# Side chains at the interface of a Campylobacter monooxygenase minibinder

The surface covered on this target, an antibiotic biosynthesis monooxygenase from Campylobacter, is a largely hydrophobic sheet bordered by helices and charged residues. A 63-residue minibinder lays its first helix across the sheet, brings a second helix alongside, and pairs a strand with the sheet's edge.

Target sequence: MKFMKSVILPCVAAINLCAGEPVVNFFELTNAPGKFENFKELGEENIVNSLEKERGTLAMMCVSRVDDENSHFVFEIYADEAAYEAHRQTPHFRAYIEQSKDLVVRKEFIKIKNLISLSKSAFAG

Starting binder: DREKELKEMFNDFMPVFTKRKNLGLSGKLTPEAKAEVNREFAAVLKKHGVVLVSMFAADGPIQ

Structure prediction before any mutation:
Amino acid sequence: MKFMKSVILPCVAAINLCAGEPVVNFFELTNAPGKFENFKELGEENIVNSLEKERGTLAMMCVSRVDDENSHFVFEIYADEAAYEAHRQTPHFRAYIEQSKDLVVRKEFIKIKNLISLSKSAFAG
Amino acid sequence: DREKELKEMFNDFMPVFTKRKNLGLSGKLTPEAKAEVNREFAAVLKKHGVVLVSMFAADGPIQ
């Protein structure tokens, strides 16, 4: 009966591998006219603190359109849903939201079907 | 349309991030390999008409 124990073990491992899928956020931000430098400073502070202080925050990036410096795309990768929730509870994220409320005039999460999930072996490491 | 463009942008960035991570894990993120990854990243930025404002990854700044 030892053969049947090995079959059960693979099934349990597969269930555990499904828990903690990385969270990938992709969204567009628009800062108020003339406020790009203020937005950049606050955004950089939030990104640096998030990556330094949050174990489950794996990557954060902000890019701007060449033809509109006030238009940005943000990419964020968290180890799992709990890590994303923990990020939203941090003092530095809450301070960023409070301090940028007059600098950010639009934020739109981009809902894309078939977003490529991060491979556990390639990114979540 | 806009959704297709944004999906393509996301799908173009992710392999470059993955390549950099794999090089770091294998101990092969030499200055030359880092420069190559940065050129690939710059090509994605140019393709999509964007410039880097700020970026950090878990293993440090990319630029």

Nothing here comes from an assay: structures and binding effects alike are a model's predictions. Each variant carries one or more swaps in the binder and is compared with the parent, the best design so far. Swaps carry forward only where stated.

## 1. p.Glu3Arg

Glu3, in the first helix, grazes target Lys111, Ile112 and Lys113. Is p.Glu3Arg a good or bad idea for binding?

A bad idea: predicted binding drops. Arg3 brushes only target Lys111, the pose shifts, and binder Lys7 leaves target Ile112. Repulsion from the target's lysines may be responsible.

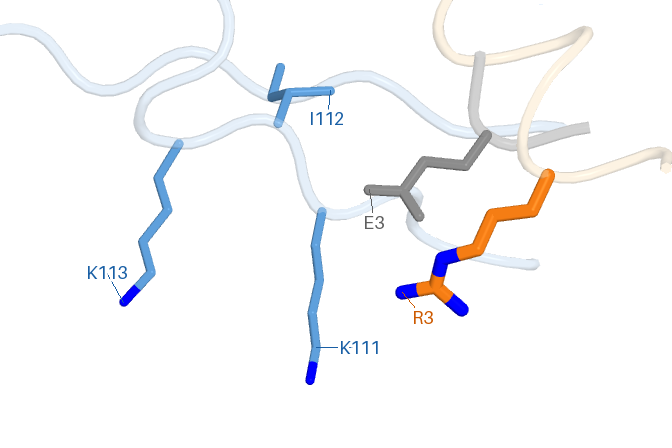
The p.Glu3Arg swap, old side chain gray and new orange, with target Lys111, Ile112 and Lys113 in blue. In every panel, a dashed line is a polar contact in that particular model; the text follows the consensus of the predictions, so the two can differ.

## 2. p.Val50Ile/p.Leu52Val

On the binder's strand, Val50 rests against target Val63, Ser64 and Phe73, and Leu52 against target Met61. Would p.Val50Ile/p.Leu52Val improve, impair or maintain binding?

It is expected to impair binding. The binder cannot be placed reliably, so contacts offer no explanation.

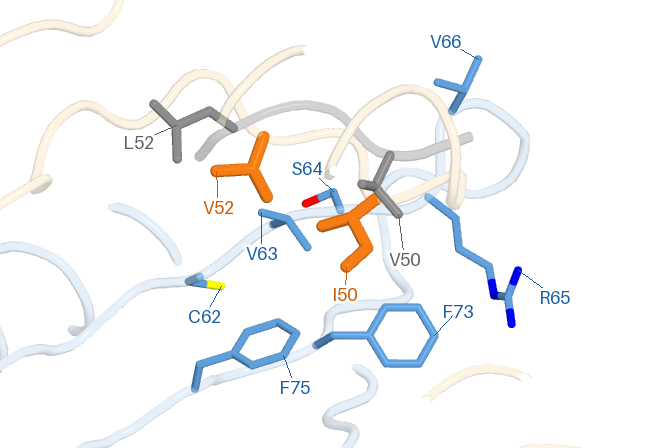
The p.Val50Ile/p.Leu52Val variant laid onto the parent's pose, near target Val63, Ser64 and Phe73.

## 3. p.Phe10Val

Phe10, in the first helix, sits against target Val24, Phe75 and Leu115. Does p.Phe10Val impair binding?

Yes, modelled binding is impaired. Val10 keeps target Phe75 and Leu115 but loses Val24, suggesting that it underfills this hydrophobic patch.

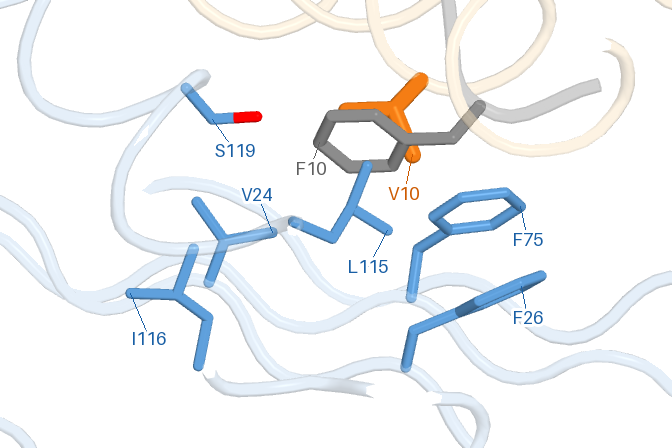
The p.Phe10Val swap among target Val24, Phe75 and Leu115.

## 4. p.Val50Ile/p.Ala58Leu

Binder Val50 meets target Val63, Ser64 and Phe73, while Ala58, in a binder loop, has no lasting partner. Is binding impaired by p.Val50Ile/p.Ala58Leu?

Yes, according to the prediction, and no dependable pose emerges. Ile50, shared with variant 2, is a suspect, but neither variant isolates it.

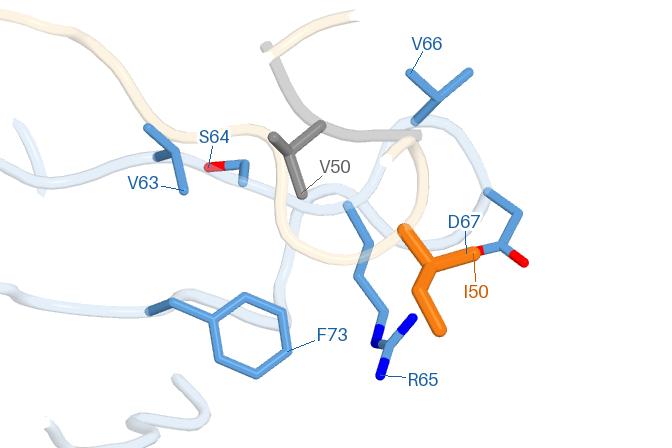
The p.Val50Ile swap laid onto the parent's pose, beside target Val63, Ser64 and Phe73.

## 5. p.Leu45Phe

Leu45, in the second helix, only just reaches target Val63. What is the net effect of p.Leu45Phe?

A large gain in predicted binding, and this variant becomes the parent. Phe45 settles against target Val63, probably filling space that leucine leaves open. Binder Met14 also gains target Val24, and binder Phe17 gains target Met60 and Ile77, although binder Phe10 loses target Phe75.

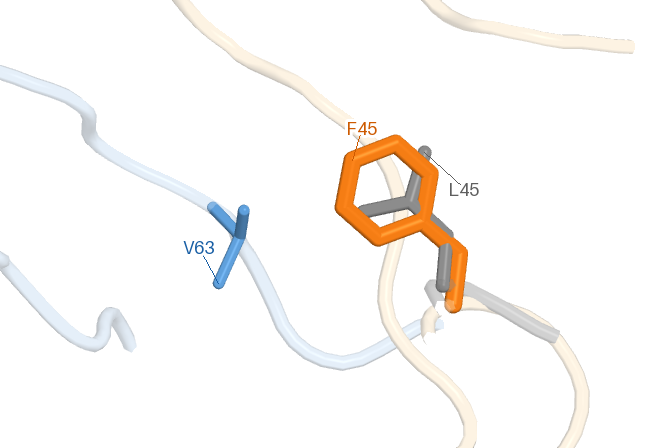
The p.Leu45Phe swap beside target Val63.

## 6. p.Arg2Lys/p.Phe56Ala

Arg2, in the first helix, forms a salt bridge with target Glu28 near target Arg106. Phe56, on the binder's strand, leans on target Leu51. Is p.Arg2Lys/p.Phe56Ala a good or bad idea?

A bad one: computed binding falls sharply. Both contacts survive, and Ala56 adds a backbone hydrogen bond to target Met60, but binder Lys21 trades target Leu58 and Ala59 for Phe123. Either swap could be responsible.

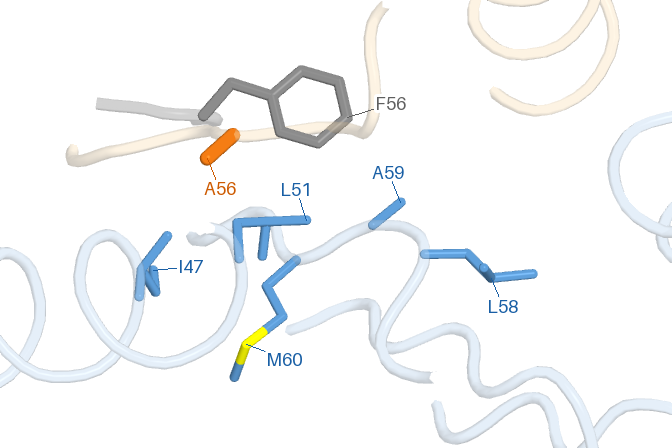
The p.Phe56Ala swap with target Leu51 and Met60.

## 7. p.Asn11Tyr/p.Phe41Ile

Asn11, in the first helix, skims target Leu118; Phe41, in the second, presses on target Met61. Should p.Asn11Tyr/p.Phe41Ile improve, impair or maintain binding?

It is predicted to impair binding severely. Tyr11 now lies against target Leu118, but Ile41 has no stable contact, and binder Met9 and Phe10 lose target Phe26. The lost sheet packing plausibly outweighs the gain.

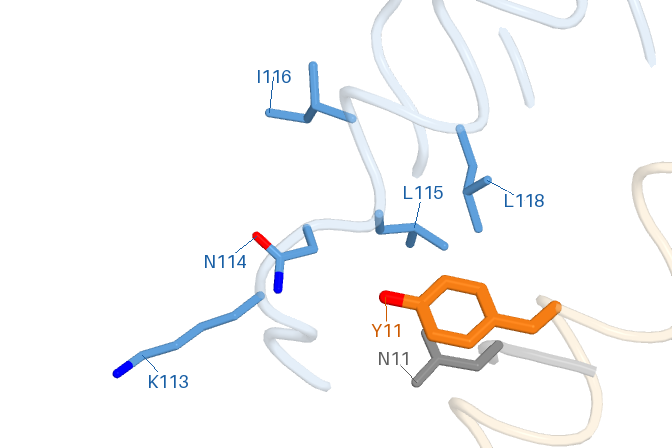
The p.Asn11Tyr swap near target Leu115 and Leu118.

## 8. p.Phe56Ser

Binder Phe56 contacts Leu51 on a target helix. Does p.Phe56Ser impair binding?

Yes, predicted binding weakens. Ser56 still touches target Leu51 and makes a backbone hydrogen bond with target Met60, but the first helix sheds several contacts. A small polar residue may cover this nonpolar spot poorly.

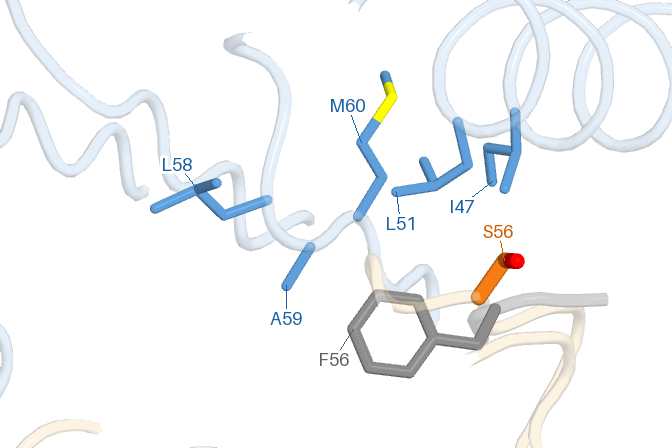
The p.Phe56Ser swap with target Leu51 and Met60.

## 9. p.Phe10Leu/p.Phe45His

Binder Phe10 now nestles among target Val24, Phe26, Ile112 and Leu115, and binder Phe45 covers target Val63. Is binding impaired by p.Phe10Leu/p.Phe45His?

Yes, heavily, in the model. Leu10 exchanges target Phe26 and Ile112 for Phe75, and the more polar His45 scarcely reaches target Val63. Both sites seem to prefer a large hydrophobic ring, in line with variants 3 and 5.

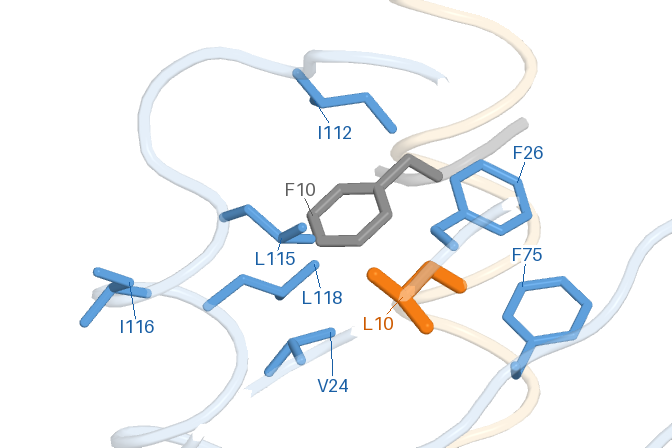
The p.Phe10Leu swap among target Val24, Phe26, Phe75 and Leu115.

## 10. p.Glu5Ile/p.Met9Ile

In the first helix, Glu5 forms a salt bridge with target Arg65, and Met9 lies among target Phe26, Phe73 and Phe75. What is the net effect of p.Glu5Ile/p.Met9Ile?

A large computed loss. The salt bridge disappears, and Ile9 retains only target Phe73. Branched isoleucine probably lacks methionine's flexible reach, though the lost charge could matter as much.

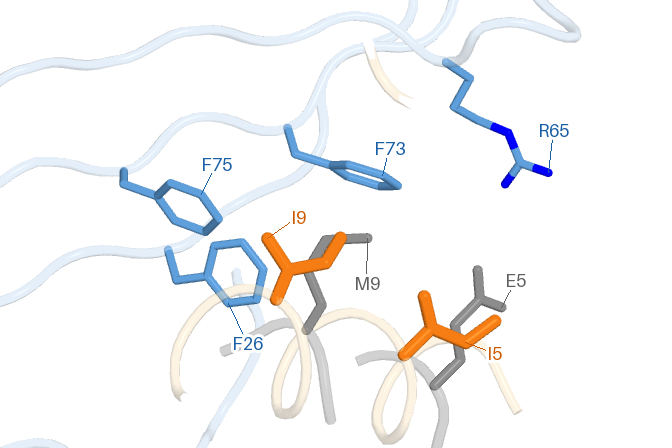
The p.Glu5Ile/p.Met9Ile swaps with target Phe26, Arg65, Phe73 and Phe75.

## 11. p.Arg2Ala/p.Asn11Tyr

Binder Arg2 pairs with target Glu28, and binder Asn11 lightly touches target Leu118. Good idea or bad to make p.Arg2Ala/p.Asn11Tyr?

Bad: expected binding drops steeply. Tyr11 meets target Ile112 and Leu118, while Ala2 loses the salt bridge. That loss is a plausible cause, but Tyr11 may contribute: in both variants carrying it, binder Met9 leaves target Phe26.

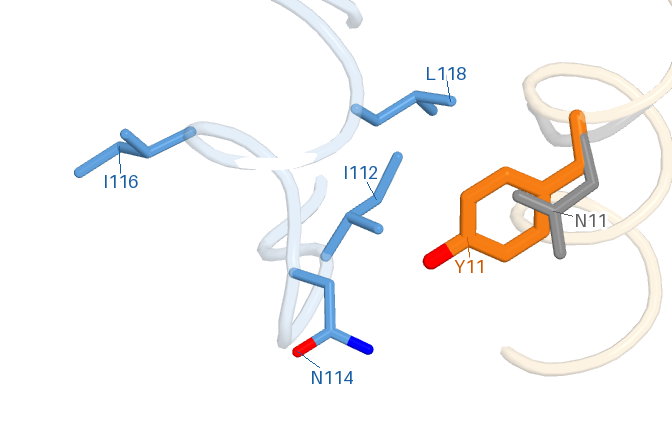
The p.Asn11Tyr swap near target Ile112 and Leu118.

## 12. p.Val51Leu

Val51, on the binder's strand, both rests on target Ser64 and hydrogen-bonds to its backbone. Would p.Val51Leu improve, impair or maintain binding?

The model expects it to impair binding greatly. Leu51 keeps the hydrogen bond but packs against target Val66 instead, and binder Lys21 and Leu25 lose contacts. Beta-branched valine may hold the strand in shape better.

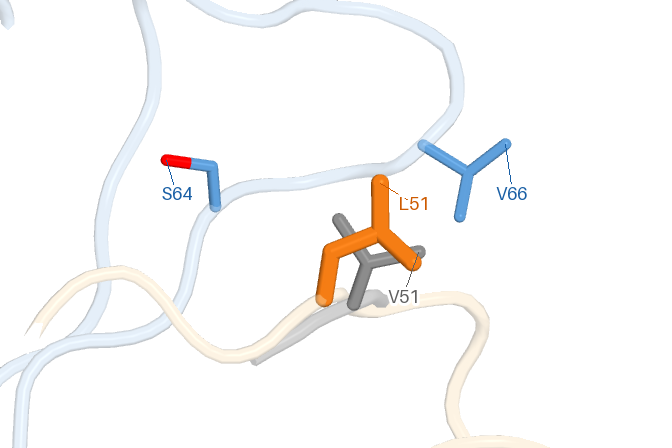
The p.Val51Leu swap beside target Ser64 and Val66.

## 13. p.Arg2His/p.Met9Tyr

Binder Arg2 bridges to target Glu28, and binder Met9 touches target Phe26, Phe73 and Phe75. Does p.Arg2His/p.Met9Tyr impair binding?

Yes, predicted binding is much weaker. His2 hydrogen-bonds to target Glu28 and Arg106, and Tyr9 meets target Val63 and Phe73. The pose shifts, taking binder Phe10 off target Val24 and Leu115. Tyrosine's bulk, the missing salt bridge or both may be to blame.

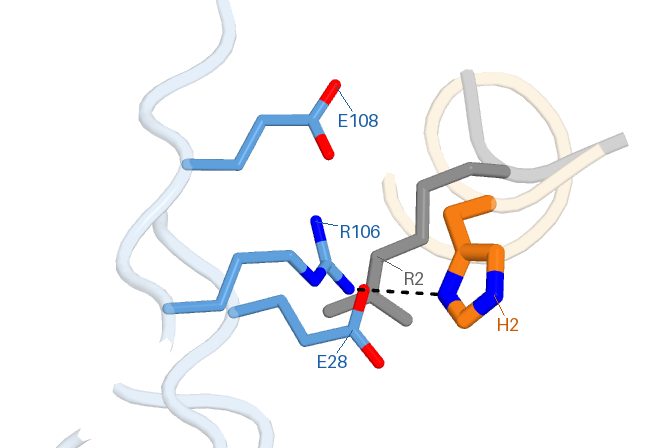
The p.Arg2His swap, with the parent laid onto the new pose, near target Glu28, Arg106 and Glu108.

## 14. p.Arg2Lys

Binder Arg2 pairs with target Glu28 while sitting close to the like-charged target Arg106. Is binding impaired by p.Arg2Lys alone?

Yes, modelled binding is strongly impaired. Lys2 keeps the salt bridge, yet binder Phe17 loses target Met60 and Ile77. Charge alone seems insufficient; arginine's reach and broad guanidinium group may help position the helix. This swap could account for the loss in variant 6.

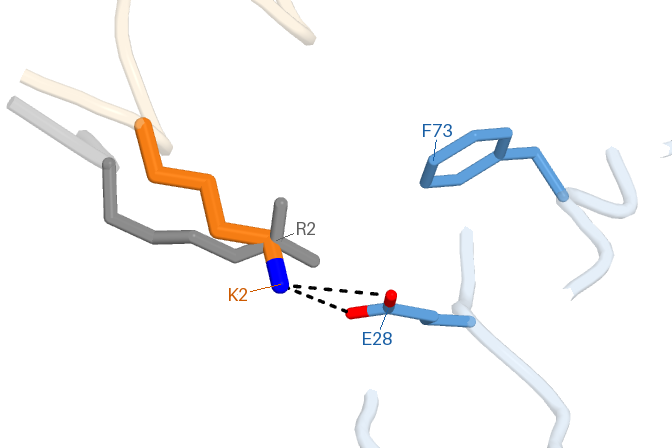
The p.Arg2Lys swap with target Glu28 and Phe73.

## 15. p.Phe17Met/p.Val50Leu

Phe17, in the first helix, spans target Ala59 to Met61 and Phe75 to Ile77. Binder Val50 touches target Val63 and Ser64. What is the net effect of p.Phe17Met/p.Val50Leu?

A net loss in predicted binding. Met17 keeps only target Met61 and Phe75, while Leu50 contacts target Val63, Arg65 and Phe73. Position 50 may dislike extra bulk, as variants 2 and 4 suggest, but its effect is not isolated.

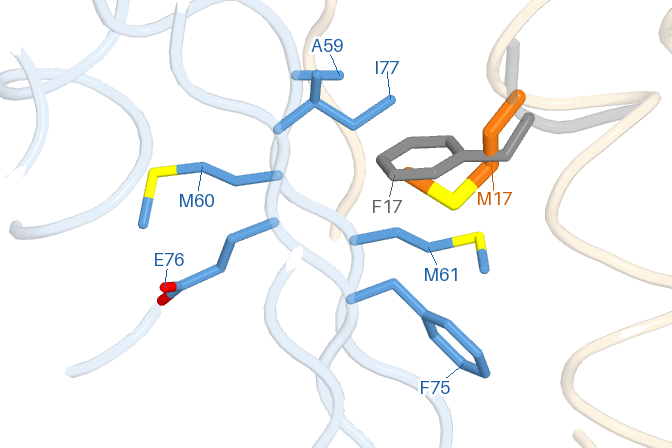
The p.Phe17Met swap over target Met61, Phe75 and Ile77.

## 16. p.Phe56Lys/p.Ile62Arg

Binder Phe56 leans on target Leu51, while Ile62, in the binder's terminal loop, has no regular partner. Is p.Phe56Lys/p.Ile62Arg a good or bad idea?

A good idea: predicted affinity rises, and both swaps join the parent. Lys56 lies along target Val48 and Leu51 and forms a backbone hydrogen bond with target Met60. Arg62 rests on target Arg55 and hydrogen-bonds to the target backbone at Leu51, Glu54 and Thr57. Ala56 and Ser56 also make the Met60 bond, so lysine's long chain, the anchored loop or both are likelier explanations.

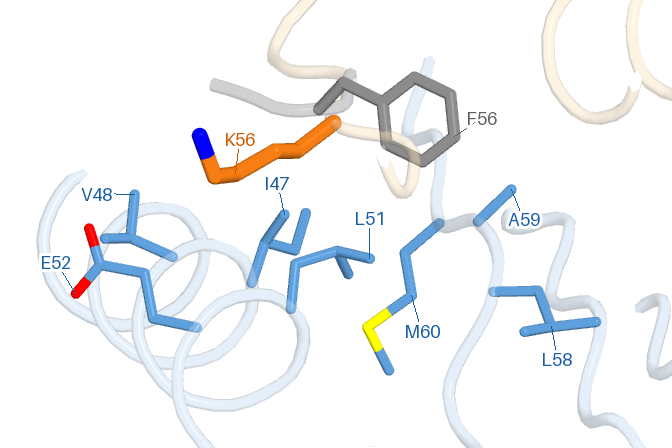
The p.Phe56Lys swap with target Val48, Leu51 and Met60.

## 17. p.Phe17Ile/p.Lys21Ile

In the first helix, Phe17 covers target Ala59 to Met61 and Phe75 to Ile77, and Lys21 meets target Leu58 and Ile77. Should p.Phe17Ile/p.Lys21Ile improve, impair or maintain binding?

It is expected to improve binding, and both swaps are kept. Ile17 touches just target Phe75 and Ile77, while Ile21 adds target Ala59. Binder Met14 gains target Phe75, and binder Phe45 gains target Met61. Together, the isoleucines may seat the helix better on this nonpolar surface.

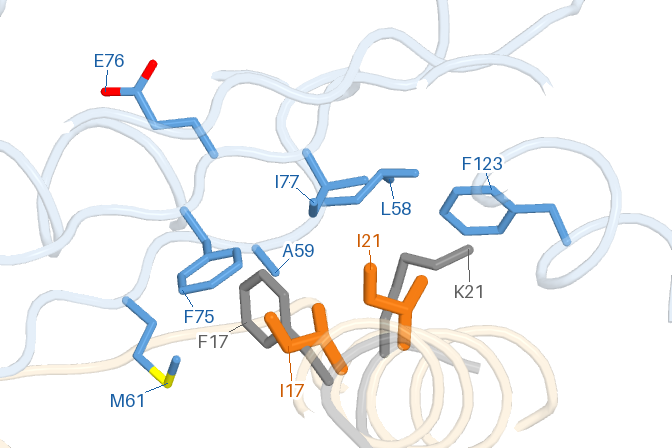
The p.Phe17Ile/p.Lys21Ile swaps with target Leu58, Ala59, Phe75 and Ile77.

## What this target wants from a binder

The best design is variant 17, which carries p.Phe17Ile/p.Lys21Ile/p.Leu45Phe/p.Phe56Lys/p.Ile62Arg and is predicted to bind far better than the start, with a confidently modelled interface.

Final binder: DREKELKEMFNDFMPVITKRINLGLSGKLTPEAKAEVNREFAAVFKKHGVVLVSMKAADGPRQ

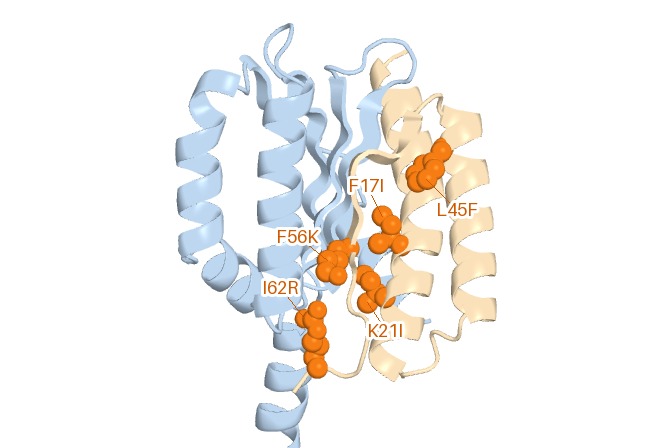
The final complex, target pale blue and binder pale orange, with side chains that differ from the start as orange spheres.

The predictions favor hydrophobic cover for the target's sheet around Phe26, Met61, Val63, Phe73, Phe75 and Ile77. In the binder, that means phenylalanine at 10 and 45, each supported by a single swap. Paired swaps also point to Met9, Phe41, and Ile17 together with Ile21.

At the sheet's edge, they favor a paired binder strand with compact valine at 51 and probably at 50. At the ends, they favor binder Arg2 against target Glu28 and Glu108, and binder Lys56 together with Arg62 around target Leu51 and the loop that follows it.

The binder changes to avoid, on these predictions, are replacing Arg2 even with lysine, putting arginine at 3, shrinking the rings at 10 or 45, enlarging the valines at 50 or 51, and leaving a small side chain at 56.